Nanobody mutations at the surface of a Toxicofera pyrin domain

The surface that the nanobody covers on this pyrin domain-containing protein from Toxicofera is largely helical, combining hydrophobic side chains with an acidic patch and taking in both ends of the chain. All structures, and every gain or loss in binding described here, come from computation and have not been checked by experiment.

Target sequence: MIVNVRCTIENVLEDLTEDELRKFKANLRDYQVKPGYNNIPRGQLQKADALDLSDLLISFYNEDYAVEVAAAVLMASNCHPQAQRLLRAV

Starting nanobody: QVQLQESGGGLVQPGGSLRLSCAASGRVDSGAIASWFRQAPGKEREFVATAFLDTGTTFYADSVQGRFTVSRDNAKNTVYLQMNSLKPEDTAVYYCAIRNFIGRGYSEPYWGQGTQVTVSS

Modelled complex:
Amino acid sequence: MIVNVRCTIENVLEDLTEDELRKFKANLRDYQVKPGYNNIPRGQLQKADALDLSDLLISFYNEDYAVEVAAAVLMASNCHPQAQRLLRAV
Amino acid sequence: QVQLQESGGGLVQPGGSLRLSCAASGRVDSGAIASWFRQAPGKEREFVATAFLDTGTTFYADSVQGRFTVSRDNAKNTVYLQMNSLKPEDTAVYYCAIRNFIGRGYSEPYWGQGTQVTVSS
Repeated sequence: MIVNVRCTIENVLEDLTEDELRKFKANLRDYQVKPGYNNIPRGQLQKADALDLSDLLISFYNEDYAVEVAAAVLMASNCHPQAQRLLRAV
Repeated sequence: QVQLQESGGGLVQPGGSLRLSCAASGRVDSGAIASWFRQAPGKEREFVATAFLDTGTTFYADSVQGRFTVSRDNAKNTVYLQMNSLKPEDTAVYYCAIRNFIGRGYSEPYWGQGTQVTVSS
């Protein structure tokens, strides 16, 4: 069975409160991505909901790196249960 | 197919150390995720650590952060869990799991059979 990464990321991000989501977006904007990738511009993040974020993460980072980025940003945003859930689910 | 065999468990005193090994036979892709879980009697399986094998990025459960380290030997197709400053609450069967990246997602996890770690004075 193949785990759909985009849907998994979306479901985890839907569990965040408004304050947690705001912090997630700020940390995602500033996250130091590996060579070959670019940060998502602030303008695209500002009004993004969980679905939008899951699409942006996949679009910018592809399915494999997007999982790592999402987990790291969740951890930096003090959303440890959600990061662990993501790492378990993928 | 990937088959996993954990080893290195045992009985150790509080404050001691153990190094668990997870030897894989078969193909483990560079984009794979390796994880460690543990399960104590009567409890649900608990996340311990994850490593993204391509980047080397690691994540740890809060209860083990700073005490446990995941590492990899690509030449031996083996993932390790170095466990330091062990506590009685670390007593559990430890399982490794590997997921290969298969395009648009990850495979189902390949699981080992587990290795018992007992921390007791």

Residues are numbered sequentially along each chain, without an antibody numbering scheme. At the outset, the nanobody's CDR2 lies across the target's V67, E68, A71, A72, M75 and L87, while CDR3 reaches the target's termini and its acidic pair, E63 and D64. All mutations are in the nanobody, and each design is compared with the parent sequence, the best one so far.

The first design, T50K/I102P, alters a CDR2 threonine resting on target L87 and a CDR3 isoleucine resting on target I2. Predicted affinity falls. K50 keeps the L87 contact, hydrogen-bonds to its backbone and reaches target V90, but P102 has no stable partner. Losing the I2 contact or confining a charge may outweigh the new bond.

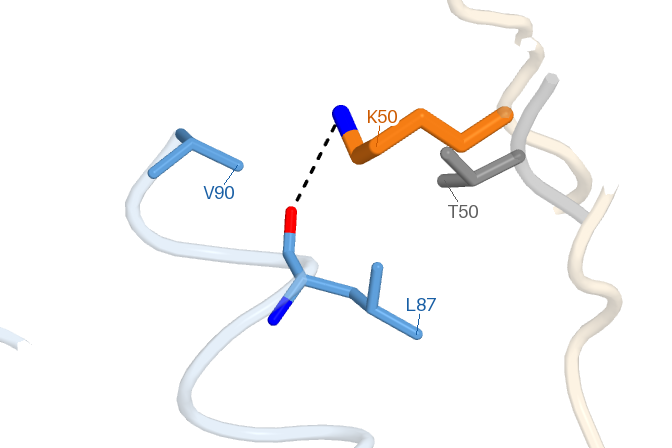
T50K beside target L87 and V90, with the old side chain in gray, the new one in orange and target residues in blue. In every panel, a dashed line is a polar contact in that particular model; the description keeps to bonds found in a majority of the models.

I33V/F52Q changes I33 in CDR1, which grazes target V90, and F52 in CDR2, which lies against target V67, E68 and L87. Predicted affinity falls sharply, and no reliable binding mode emerges. Exchanging a ring for a polar amide on this largely hydrophobic patch is the likelier cause, although the mutations are not separated.

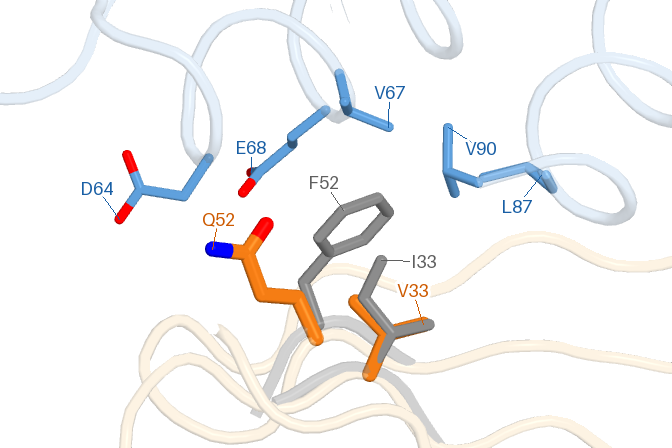
F52Q and I33V, superimposed on the parent's pose, near target D64, V67, E68, L87 and V90.

D54K reverses a CDR2 charge that forms a salt bridge with target K34. Predicted affinity rises, and this design becomes the parent sequence. The lysine only brushes target D64. It may suit the acidic neighborhood, but so faint a contact does not explain the gain.

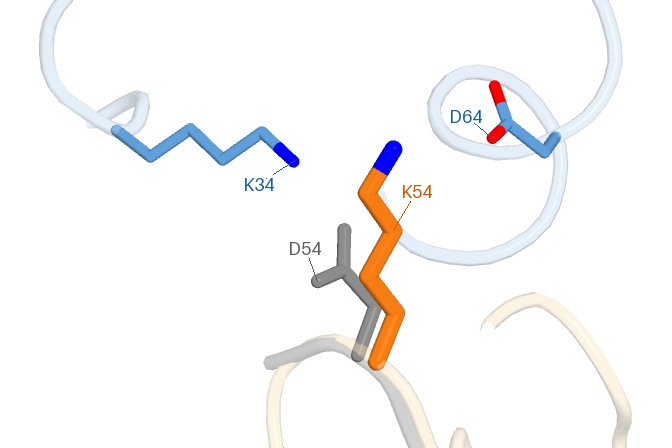
D54K with target K34 and D64.

R104G removes a CDR3 arginine that, in this parent, lightly touches target V3, N4, V5 and E63. Predicted affinity holds steady, so the parent sequence stays. Glycine skims the same residues and I2, suggesting that the long side chain contributes little here.

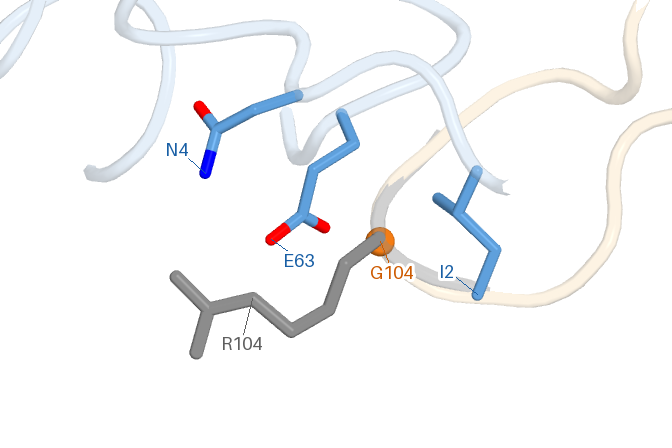
R104G near target I2, N4 and E63.

In K54E/I102V, the lysine near target D64 becomes acidic and the isoleucine on target I2 is shortened. There is no appreciable change in predicted affinity. E54 restores the bridge to target K34 but sits close to the like-charged D64, effects that may cancel. V102 still covers I2, while the nanobody's Y106 loses target V5.

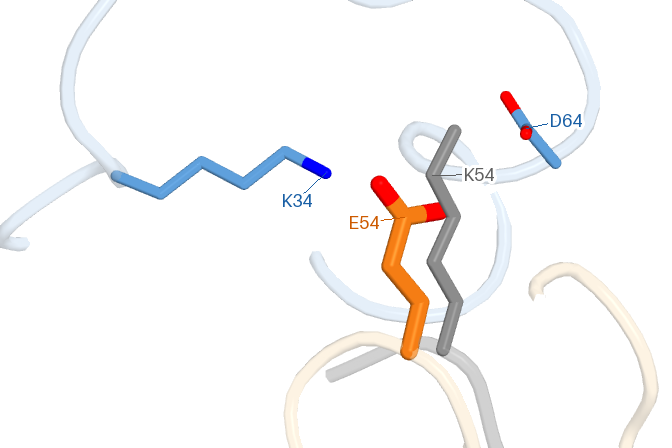
K54E with target K34 and D64.

R104Y puts a ring in place of the arginine loosely associated with target V3 to V5 and E63. Predicted affinity is again level. The tyrosine settles against target I2, and the nanobody's E108 gains a backbone hydrogen bond with target M1. Position 104 appears to accept very different side chains.

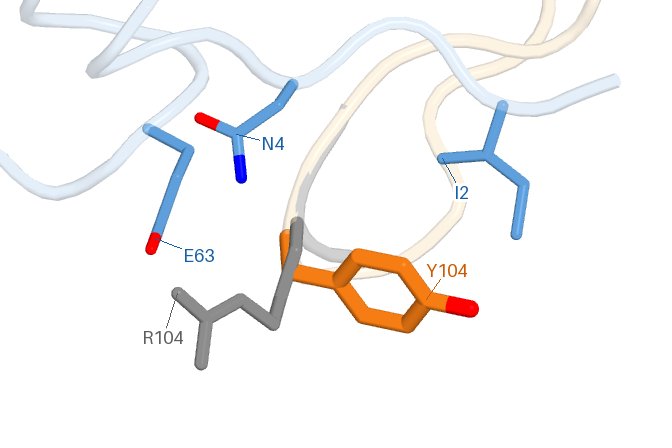
R104Y near target I2, N4 and E63.

F101N replaces the CDR3 ring lying on target E63 and D64. The result is a steep fall in predicted affinity, with no dependable pose. Although these target residues are acidic, their side chains also offer carbon surface, which a small polar asparagine probably covers poorly.

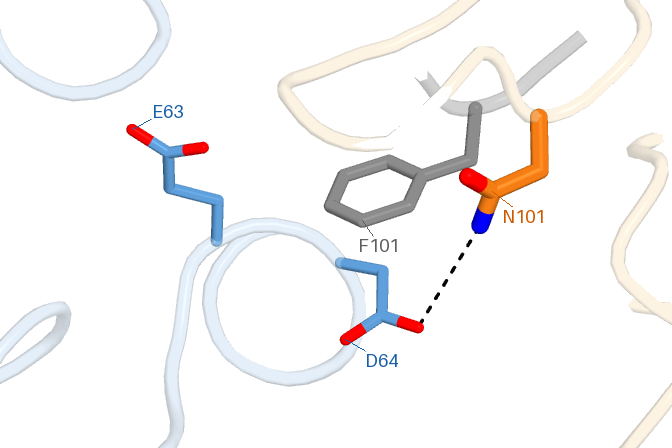
F101N beside target E63 and D64.

G103S adds a side chain where CDR3 just reaches target E63. Predicted affinity scarcely moves. The serine finds no lasting contact, so its hydroxyl seems to add nothing.

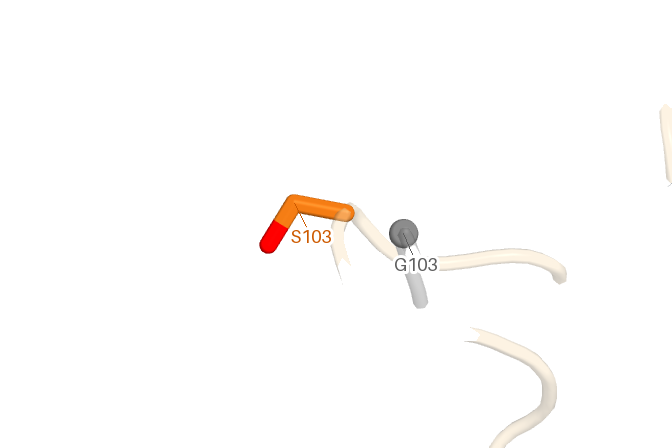
G103S, with no target residue close enough to be drawn.

F101L/S107T changes the ring on target E63 and D64 together with a CDR3 serine at the edge of target M1. Predicted affinity rises, and both mutations enter the parent sequence. L101 rests on D64, T107 brushes M1 and I2, and the nanobody's E108 gains a backbone bond with M1. Leucine may preserve hydrophobic cover with a better fit, but neither mutation can be credited alone.

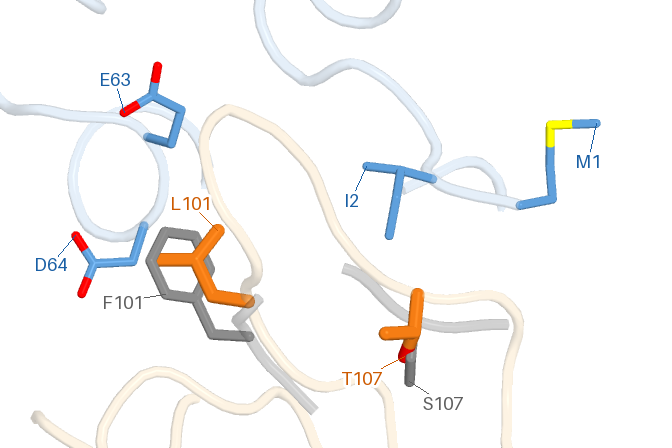
F101L and S107T with target M1, I2, E63 and D64.

F52Y adds a hydroxyl to the ring that sits on target V67, E68 and L87. This small addition makes predicted affinity fall heavily and leaves the pose uncertain. The site probably has neither room nor a partner for the polar group.

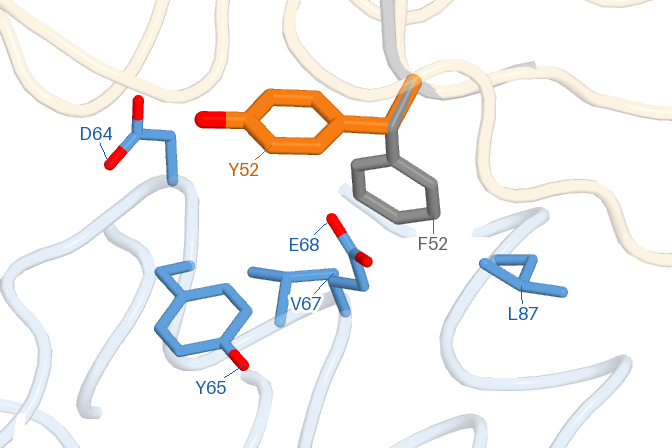
F52Y, superimposed on the parent's pose, among target D64, Y65, V67, E68 and L87.

G31K/T107G lengthens a CDR1 residue that grazes target D64 and strips the side chain from one that grazes target M1 and I2. With this pair predicted affinity rises, giving a new parent sequence. K31 lies against D64, L101 shifts from D64 to target E63, and framework F47 gains target R88. Salt bridges that the previous parent makes from K54 to D64 and R104 to E63 disappear. A lysine beside the acidic patch and a more flexible CDR3 could each help.

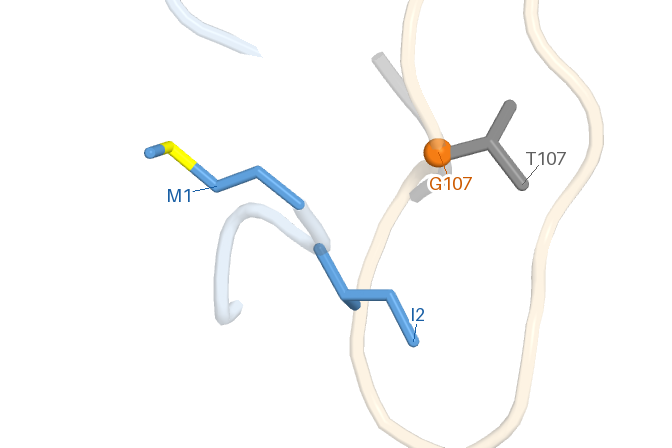
T107G near target M1 and I2.

K54A/L101F removes a lysine now close to the like-charged target K34 and restores phenylalanine where leucine touches target E63. Predicted affinity falls. A54 has no steady contact, F101 spans E63 and D64, and K31 bridges to D64. However, the nanobody's R99 loses its hydrogen bond to the target R88 backbone, and R104 no longer rests on E63. The larger ring may displace its CDR3 neighbors.

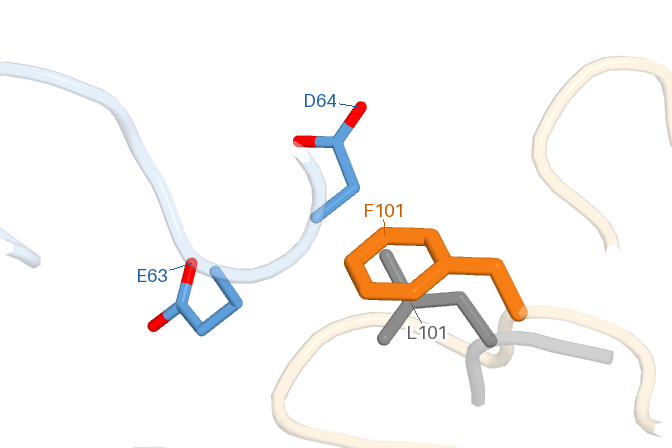
L101F beside target E63 and D64.

F52V/G105E shrinks the ring on target V67, E68 and L87 and places an acid where a CDR3 glycine skirts target I2 to V5. A large fall in predicted affinity follows, and the complex cannot be modelled with confidence. Valine may underfill the patch, while glutamate may crowd the target's N-terminal segment.

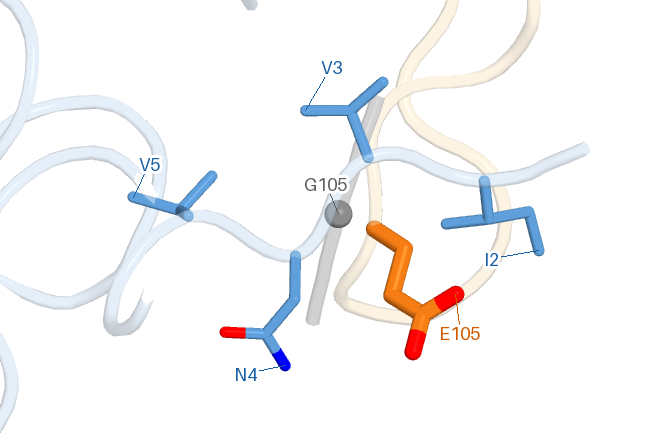
G105E, superimposed on the parent's pose, along target I2, V3, N4 and V5.

K31R/E108Y exchanges the lysine on target D64 and the CDR3 glutamate on target M1. Predicted affinity is essentially unchanged. R31 keeps the D64 contact and Y108 pairs with M1 through its backbone, while R99 loses its bond to target R88. Either long basic side chain seems acceptable at position 31.

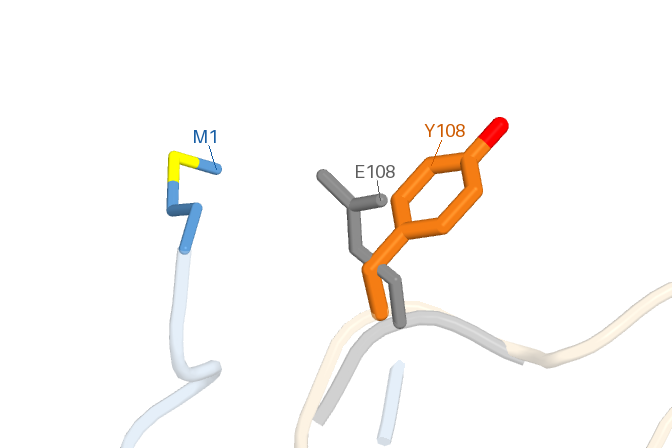
E108Y beside target M1.

K54A/E108L neutralizes the lysine near target K34 and the glutamate on target M1. Predicted affinity stays about where it was. A54 has no lasting partner, L108 rests on M1 and K31 bridges to target D64, but F47 and R99 lose contacts with target R88, and L101 leaves E63. Alanine is tolerated here, which points tentatively to L101F as the cause of the fall in K54A/L101F.

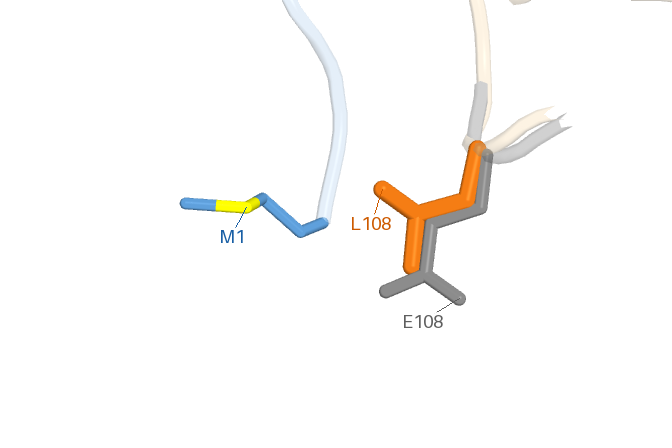
E108L beside target M1.

R99G/R104K alters two CDR3 arginines. R99 hydrogen-bonds to the backbone of target R88 and V90 and lies against V90, while R104 now pairs with the target V5 backbone and rests on E63. Predicted affinity falls steeply, without a credible pose. Since position 104 has accepted more drastic changes, losing R99's hold on the target's C-terminus is the probable cause.

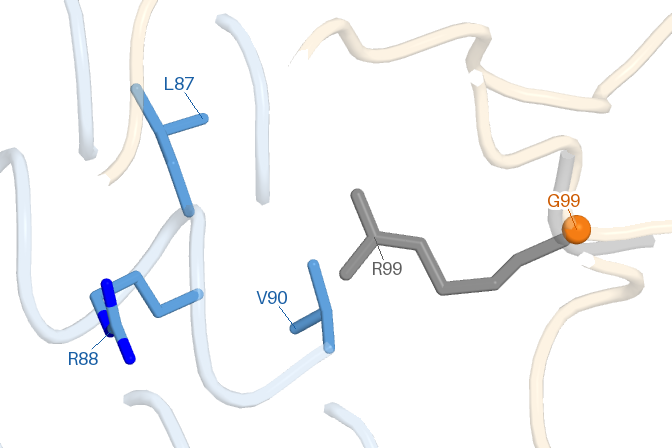
R99G, superimposed on the parent's pose, near target L87, R88 and V90.

I33Q/R104S introduces polar residues at the isoleucine bordering target V90 and the arginine touching target V5 and E63. For this design, predicted affinity falls. S104 keeps both contacts and adds a hydrogen bond to target N4, Q33 only grazes target V67 and V90, and R99 loses its bond to R88. Glutamine may suit these nonpolar surroundings poorly, though the contacts do not settle the matter.

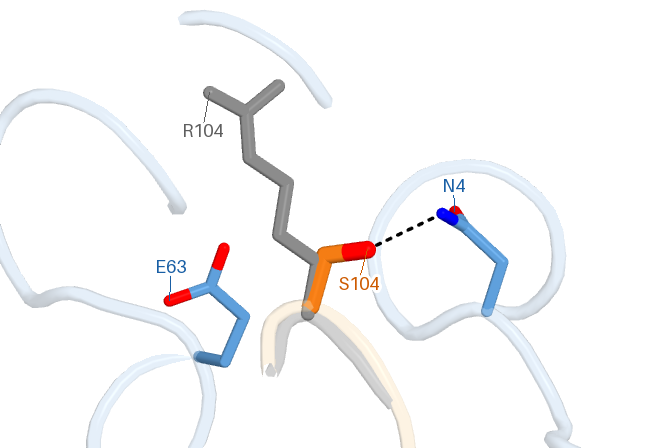
R104S near target N4 and E63.

F52L/G107T puts leucine in place of the ring on target V67, E68 and L87, and returns threonine to the edge of target M1. The fall in predicted affinity is large. L52 retains only E68, while T107 brushes M1 and I2 and R104 regains its bridge to target E63. Because an earlier parent carries T107, the uncovering of V67 and L87 probably matters most.

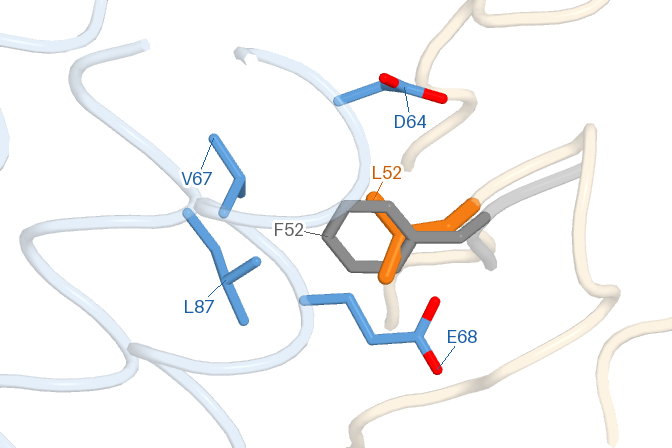
F52L among target D64, V67, E68 and L87.

F59L/G105Y reduces the CDR2 ring covering target A71, A72, M75 and L87 and enlarges the glycine alongside target I2 to V5. Predicted affinity falls a long way. L59 reaches only the alanines. Y105 lies on target I2, V3 and N4, but I102 loses I2, Y106 loses its backbone bond with V3, and F47 loses target R88. Both a hydrophobic gap and a displaced CDR3 may contribute.

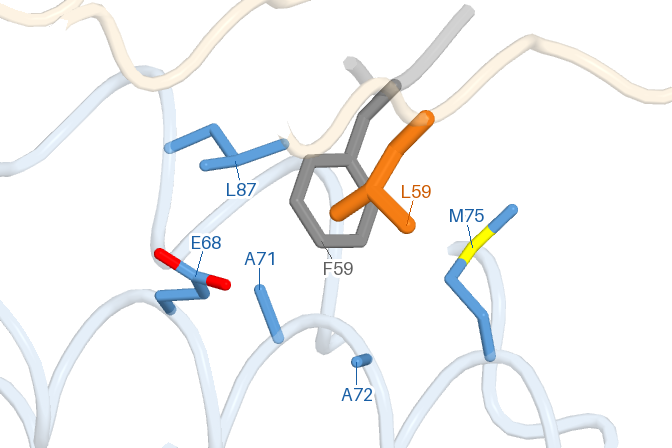
F59L among target E68, A71, A72, M75 and L87.

The best design overall is the one produced by G31K/T107G, which differs from the start by G31K/D54K/F101L/S107G. Its predicted affinity is far higher than that of the starting nanobody, and its interface is modelled with confidence.

Final nanobody: QVQLQESGGGLVQPGGSLRLSCAASGRVDSKAIASWFRQAPGKEREFVATAFLKTGTTFYADSVQGRFTVSRDNAKNTVYLQMNSLKPEDTAVYYCAIRNLIGRGYGEPYWGQGTQVTVSS

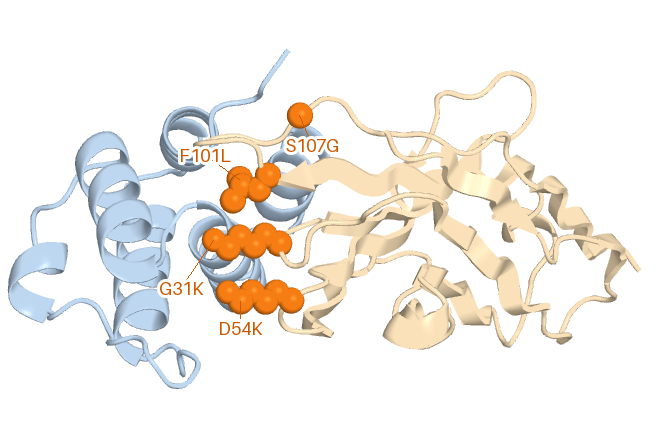
The whole final complex, with the target in pale blue, the nanobody in pale orange and the side chains that differ from the start as orange spheres.

The predictions favor a nanobody that covers the target's hydrophobic helical patch with phenylalanines. F52, on target V67, E68 and L87, has the strongest support, since every design replacing it fares far worse, even with tyrosine. F59 on target A71, A72, M75 and L87, and R99 at the target's C-terminus, also seem worth keeping, though each is changed only alongside another mutation. Further modelled contacts, untested by mutation, join T55 and T57 to target E68, Y106 to target V3, and framework F37, F47 and D62 to the target's C-terminal helix.

Beside target E63 and D64, the predictions favor a hydrophobic residue at nanobody position 101, probably leucine, and are compatible with lysine or arginine at 31. Lysine improves on aspartate at 54, although a positive charge there does not appear essential, and positions 103, 104 and 108 tolerate change. They argue against replacing F52 or putting a small polar residue at 101 and, less certainly, against bulk at 105, glutamine at 33, and lysine at 50 combined with proline at 102.